# Substitutions in a minibinder against Cx9C motif-containing protein 4

The target was mitochondrial Cx9C motif-containing protein 4 from Agaricomycetes.

Target sequence: MPKVRSIPQKSPPPQPTHSLLSQNPEACQTEACDLQSCLGKNTYTPEKCEHHLKRLYLCCQKMHKEGGDKAQSTACPQSNVVTRWLKDHP

Starting binder: GKEKFRVKLIFIFDDPSPSKGPFLTVEYDVEAESLEEAEKEAIKAIKEIIKKEGLSPSLVVLILVNPEGDNRKFIYTFNLENGKLLPYPNNQ

Co-folded model of the target and the binder:
Amino acid sequence: MPKVRSIPQKSPPPQPTHSLLSQNPEACQTEACDLQSCLGKNTYTPEKCEHHLKRLYLCCQKMHKEGGDKAQSTACPQSNVVTRWLKDHP
Amino acid sequence: GKEKFRVKLIFIFDDPSPSKGPFLTVEYDVEAESLEEAEKEAIKAIKEIIKKEGLSPSLVVLILVNPEGDNRKFIYTFNLENGKLLPYPNNQ
């Protein structure tokens, strides 16, 4: 692990101040993170995380409704899958 | 050399059964030279399990644990439609 004490954190070298901000975060990523965190803690009892899955799919449904056919997210299945799941899990 | 990773796969389905819920968990170990290689091997395993068992998941959550490297968990959502991993931001 490199030692950082010899160089101040406010080093003068230029850093791309917008590189992380220029990343376009995925729609519903917060909801996906909540599901991921829950499943990480409940790997053998994933049914405890079903409410997080529902929250994610509600977000995905909103994305599809507002963004139409072009709206996509790595966090979300296709619209028909999301809609069917939500219908079956009121 | 190779490191040991515990792989945990949680398949998410359109299962209307209220008694079982929409999840299936599969766990196994793999040896890989890096986290990136373990990720690739896990994606291959996801696809092989889906084909062999005739599954139709909507999403898969992938968890990789390296017990020799602080037991840190690397958690991803694998999107079957675009083939991409969405990593969990590990700074919480």

All structures and binding outcomes here came from computational prediction, and none was measured experimentally.

## Around the target's R84, Q36 and P77

The first variant, D14T+I75G, was predicted to weaken binding greatly. The binder's D14 had formed a salt bridge with the target's R84 and touched V81, while its I75 had rested against the target's Q36. Threonine lacks the charge and glycine has no side chain, so either loss could have mattered. The variant could not be placed reliably on the target.

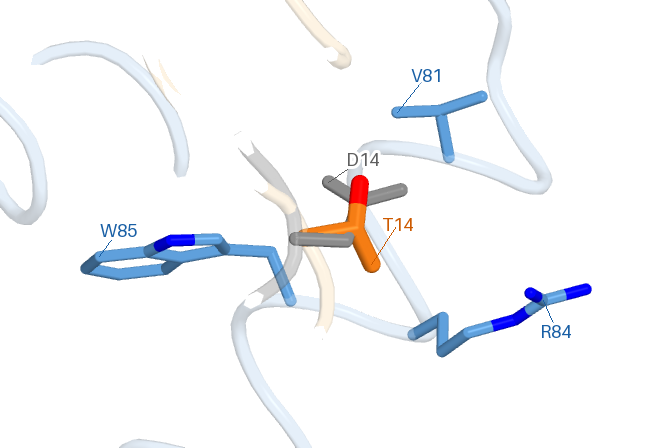
D14T near the target's V81, R84 and W85, with the old side chain gray, the new one orange and target residues blue. The close-ups each come from a single predicted structure, whose polar contacts are dashed; some don't hold up in repeat predictions, and the text doesn't count them.

T77V+E81Q was computed to be strongly unfavorable. Valine still touched the target's Q36 but lacked the hydroxyl with which threonine had hydrogen-bonded to it. The new Q81 stayed against the target's Q78, also without the earlier hydrogen bond. Elsewhere, the binder lost contacts with the target's T43 and Y57, suggesting a wider loosening.

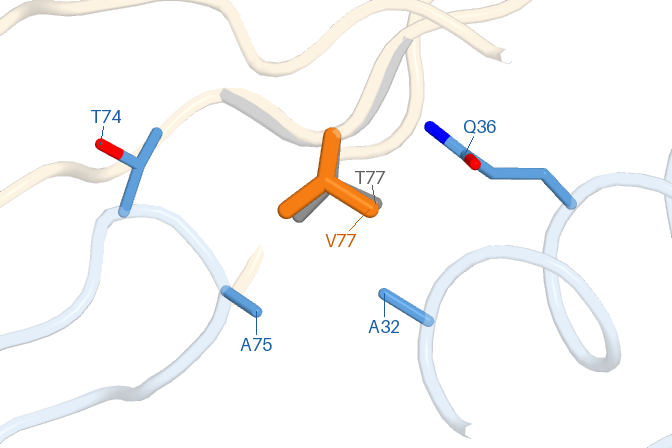
T77V with the target's A32, Q36, T74 and A75, the old binder laid onto the new pose.

A large predicted loss of binding followed L59Y+N82Q. Tyrosine kept leucine's contacts with the target's Y57 and P77 and also reached L35 and L56, while glutamine preserved the hydrogen bond to the target's T74. However, the binder shifted, and its P16 left the target's D88. The bulkier ring may have gained its contacts by displacing the rest of the interface.

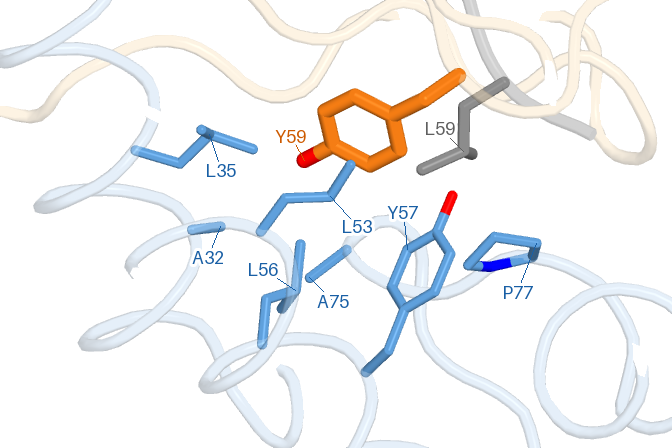
L59Y among target residues including L35, L56, Y57 and P77.

D15M+I63M was also predicted to weaken binding sharply. The binder's D15 had only grazed the target's H89, and its I63 had lightly brushed the target's L39, G40 and T43. Those slight contacts did not explain the result, and the variant had no dependable binding geometry to inspect.

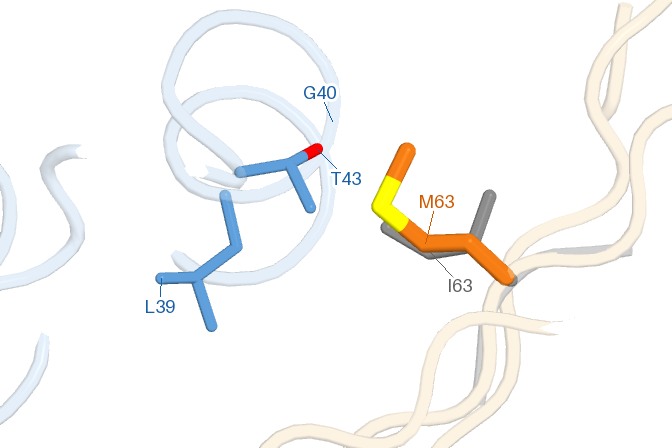
I63M near the target's L39, G40 and T43, with the variant laid onto the earlier pose.

I12L+N79R came out as highly unfavorable in the calculation, with its position on the target uncertain. The binder's I12 had lain against the target's L53, and its N79 had hydrogen-bonded to the backbone of the target's S73, T74 and C76. A long arginine probably could not reproduce the close fit of that short amide, although leucine's different branching may also have contributed.

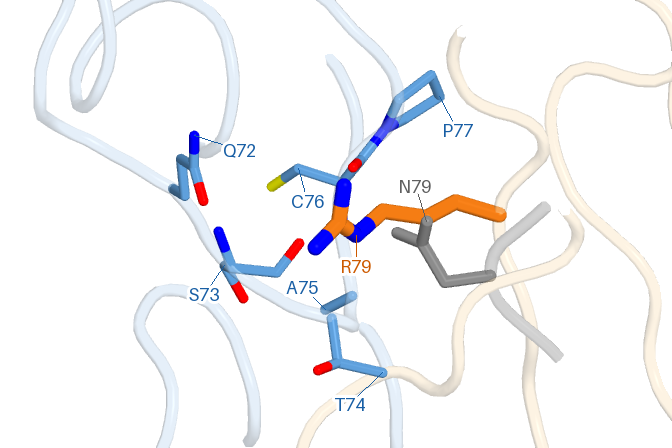
N79R beside the target's Q72 to P77, with the variant overlaid on the earlier pose.

With D15K+S58Q, predicted binding again fell steeply, and no trustworthy complex emerged. Lysine reversed a charge near the target's H89. Glutamine replaced a small serine that had hydrogen-bonded to the target's Y57 and touched P77. Crowding at binder position 58 was plausible, but could not be separated from the charge change.

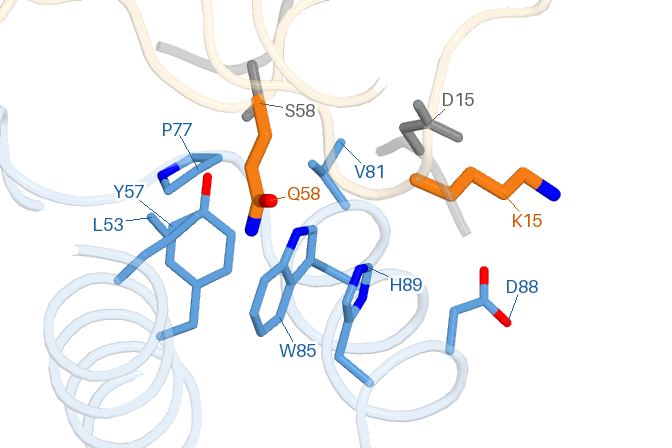
S58Q and D15K near the target's Y57, P77, V81, D88 and H89, with the variant laid onto the earlier pose.

## Around the target's Y44, C33 and P46

T25L+E81N was predicted to strengthen binding and replaced the starting binder as the best design so far. Leucine gave up threonine's hydrogen bond to the backbone of the target's T43 and settled against Y44, whose aromatic ring suits a nonpolar neighbor. The binder's K8 also gained a hydrogen bond to that tyrosine. Asparagine at binder position 81 touched the target's Q78 without glutamate's hydrogen bond. A better fit around the tyrosine was a reasonable explanation, but neither substitution was tested alone.

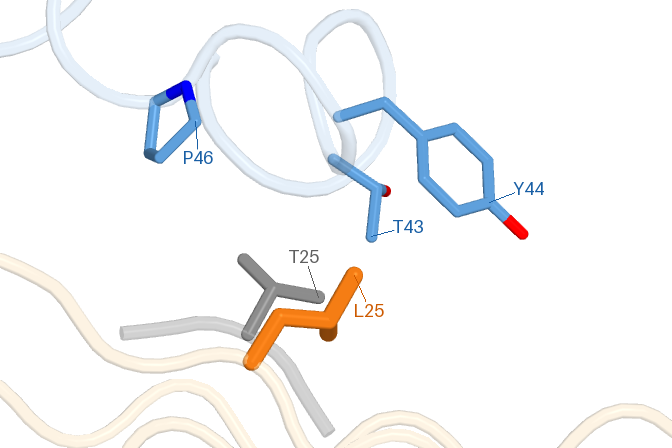
T25L beside the target's T43, Y44 and P46.

Added to that design, K2L+P89K left predicted binding essentially unchanged and was not kept. Binder position 2 made no lasting target contact as either residue, and lysine at 89 touched the target's C33 as proline had. The binder's I63 gained a contact with the target's T43, to no evident benefit.

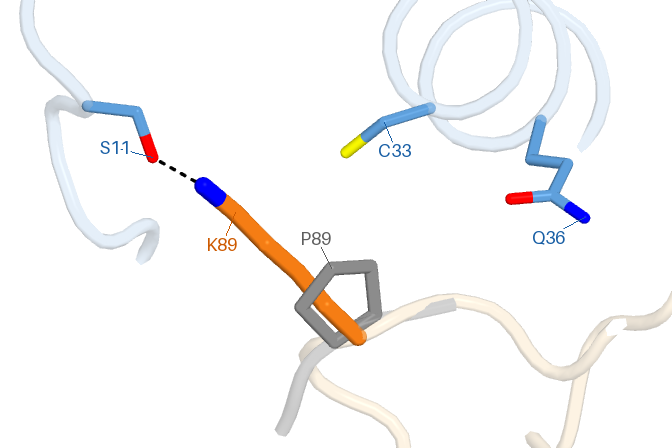
P89K with the target's S11, C33 and Q36.

F23K+L86Y was computed to be very unfavorable, and its docking was unreliable. The binder's F23 had covered the target's P46 and E47, a broad contact that a flexible lysine would struggle to replace. Its L86 had sat against the target's T74 and A75 and made a backbone hydrogen bond to Q36. Tyrosine could have been too large to preserve that arrangement.

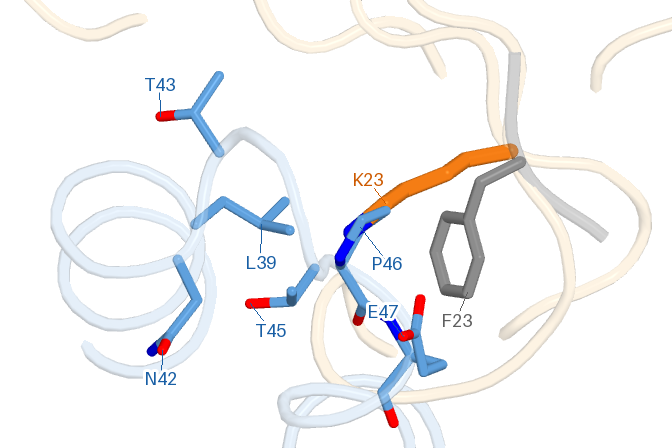
F23K near the target's T43, P46 and E47, with the variant superimposed on the earlier pose.

## The binder's strands and neighboring loops

D14K+T77I was predicted to weaken binding severely, leaving no credible placement. In the best design so far, D14 paired with the target's R84 and touched W85, and T77 hydrogen-bonded to the target's Q36. Lysine would face arginine with a like charge, and isoleucine has no side-chain group for hydrogen bonding. Either could account for the loss.

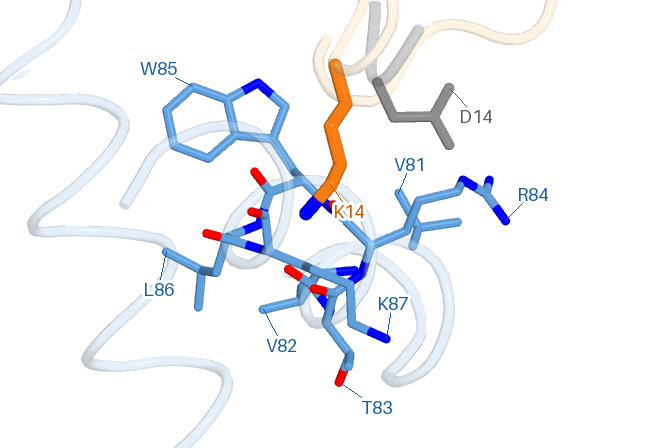
D14K beside the target's V81 to K87, including R84, with the variant laid onto the earlier pose.

For I12M+I75N, the computed effect was strongly unfavorable and the binding mode unresolved. The two binder isoleucines had contacted the target's L53 and Q36, respectively. Isoleucine's branching close to the backbone suits a beta strand, so flexible methionine and polar asparagine may have disturbed the sheet as well as those contacts.

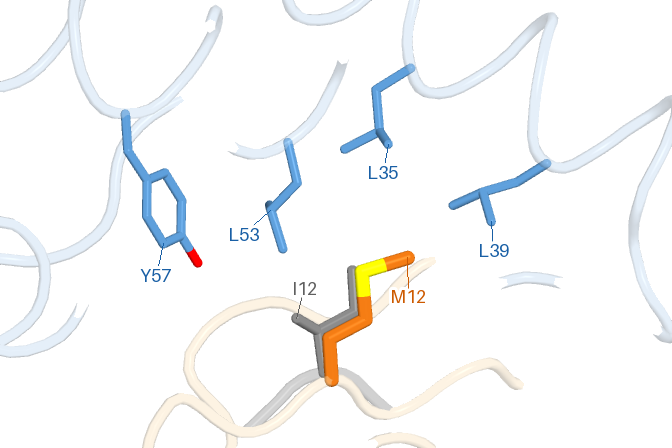
I12M near the target's L35, L39, L53 and Y57, with the variant overlaid on the earlier pose.

Predicted binding dropped heavily with F23V+Y76W, which likewise lacked a convincing pose. Valine kept binder position 23 nonpolar but offered much less surface to the target's P46 and E47. The binder's Y76 had only skimmed the target's Q36, so any harm from tryptophan may have arisen within the binder.

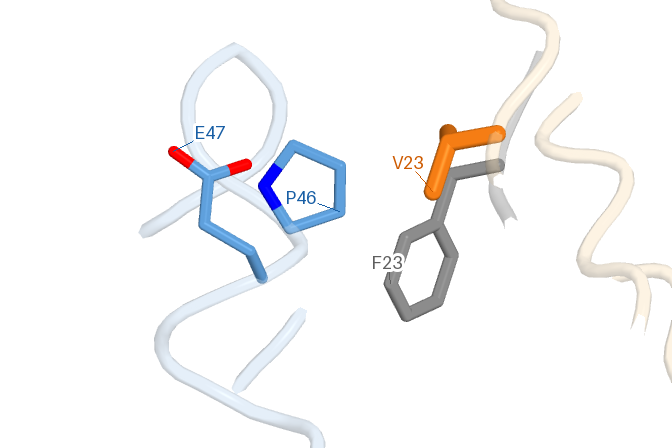
F23V beside the target's P46 and E47, with the variant laid onto the earlier pose.

I12Y+I63F was computed to be much less favorable than the best design so far. It introduced aromatic rings where the binder had met the target's L53 and lightly touched L39, G40 and T43. The rings may not have fitted, though the predicted complex was too uncertain to show this. Leucine, methionine and tyrosine at binder position 12 had now all accompanied large losses, always alongside another substitution.

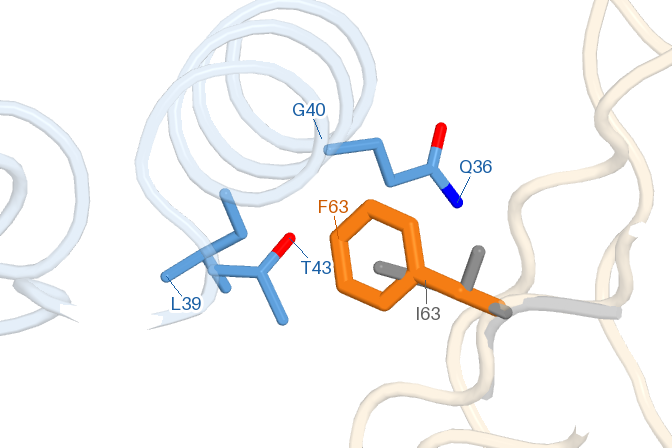
I63F near the target's Q36, L39, G40 and T43, with the variant superimposed on the earlier pose.

T77H+N81L was predicted to weaken binding substantially and gave no reliable arrangement. Histidine can form hydrogen bonds, but its ring would be unlikely to meet the target's Q36 where threonine's hydroxyl had. Leucine put a nonpolar group where asparagine had touched the target's polar Q78. Together with the valine and isoleucine variants, this suggested that binder position 77 needed both small size and polarity.

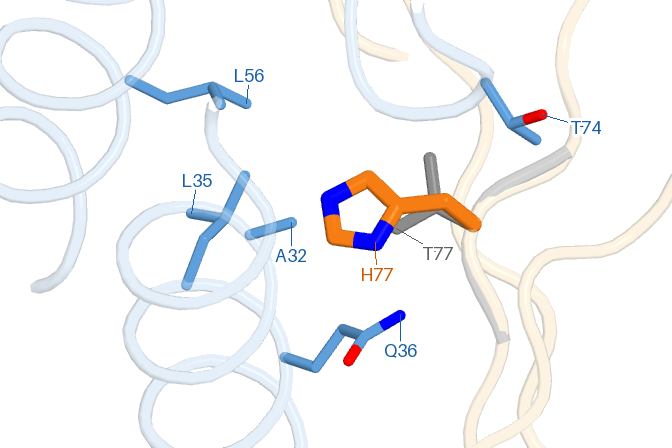
T77H near the target's A32, L35, Q36, L56 and T74, with the variant laid onto the earlier pose.

## The target's C33, V81 and L39

The prediction for K8R+Y88V was a large weakening of binding. Arginine touched the target's T43 but lost lysine's hydrogen bond to Y44. Valine retained only Q36 of the target's C33, Q36 and S37, which tyrosine had covered. The salt bridge to the target's R84 also passed from the binder's D14 to D15, and the binder's L86 picked up the target's E26. The interface had therefore rearranged well beyond the substituted sites.

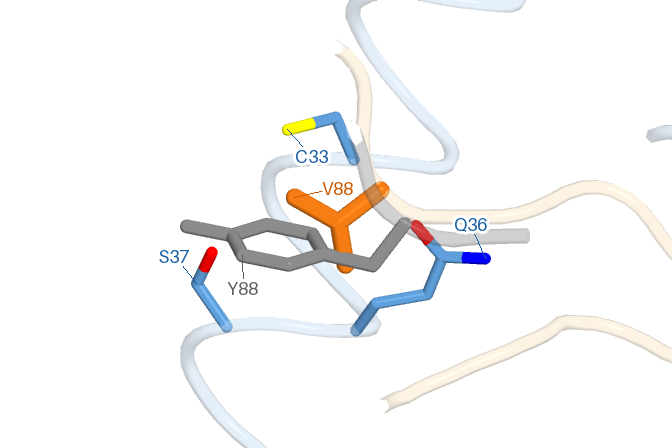
Y88V with the target's C33, Q36 and S37.

S58D+Y88S was computed to be favorable and became the best design so far. Aspartate at binder position 58 lay against the target's V81, giving up serine's hydrogen bond to Y57. Serine at 88 made only glancing contact with the target's C33 and Q36. The binder's I10 lost contact with the target's T43, and its D14 came up against the target's like-charged D88.

These contacts did not explain the gain. The result did show that the binder could do without tyrosine at 88 in this combination, so losing that ring may not have been the main problem in K8R+Y88V.

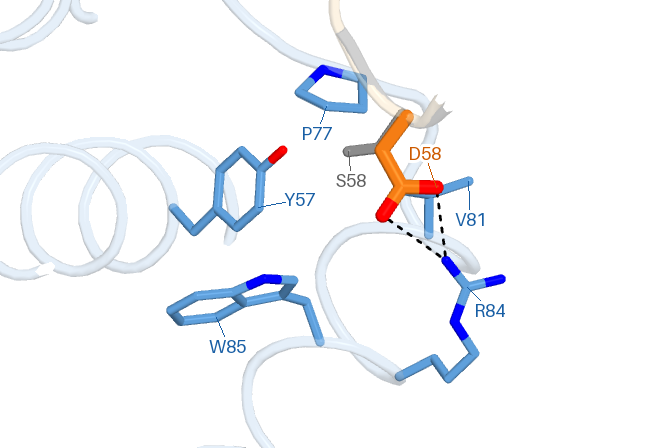
S58D among the target's Y57, P77, V81, R84 and W85.

I10V+G54K made no appreciable difference to predicted binding and was not carried forward. Valine, branched like isoleucine but one carbon smaller, kept the contact with the target's L39. Binder position 54 had no persistent target contact before or after.

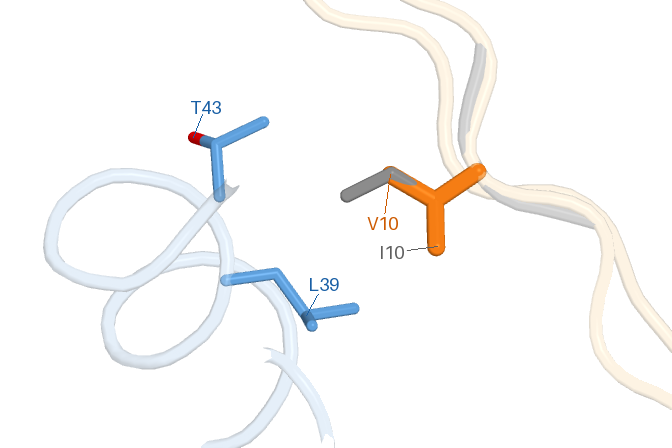
I10V beside the target's L39 and T43, the old binder laid onto the new pose.

## The resulting complex

The best design overall carried T25L+S58D+E81N+Y88S. It was predicted to bind far more strongly than the starting binder, with a confidently modelled interface.

Final binder: GKEKFRVKLIFIFDDPSPSKGPFLLVEYDVEAESLEEAEKEAIKAIKEIIKKEGLSPDLVVLILVNPEGDNRKFIYTFNLNNGKLLPSPNNQ

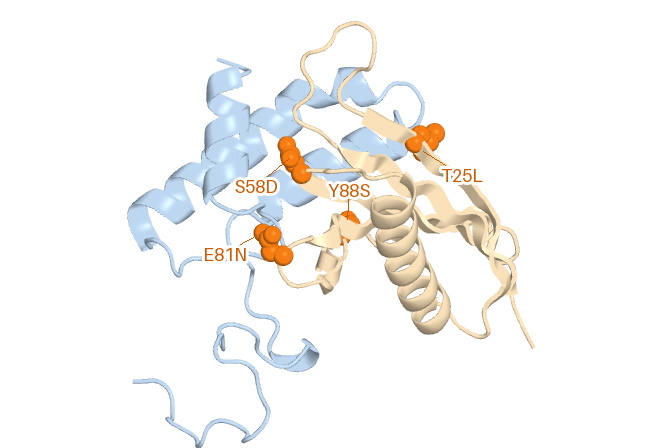
The final complex, with the target pale blue, the binder pale orange and side chains that differ from the start as orange spheres.

## What the predictions favor

Because substitutions came in pairs, preferences at single positions remained inferences. The predictions favored compact nonpolar side chains on the binder's strands: isoleucine or valine at 10 and V61 against the target's L39, I12 against its L53, and I75 against its Q36. The binder's L59 met the target's P77, its L86 met Q29, T74 and A75, and its aromatic F23 covered P46 and E47.

Well-placed polar groups completed the modelled interface. The binder's K8 and E27 hydrogen-bonded to the target's Y44, with the binder's L25 alongside. Binder T77 bonded to the target's Q36, K73 to the backbone of G40, N79 to the backbone of S73, T74 and C76, and N82 to T74. Acidic D14 paired with the target's R84. Short polar residues at binder positions 58, 81 and 88 accompanied the gains, while positions 2, 54 and 89 appeared tolerant.

The predictions argued against adding bulk at binder positions 12, 59, 63, 79 and 86, removing the ring at 23 or the charge at 14, and replacing T77, I75 or K8. Even the lightly engaged D15 was never replaced without a large predicted loss. Extra contacts alone were a poor guide, and the favored variants kept the central contacts while adjusting the edges.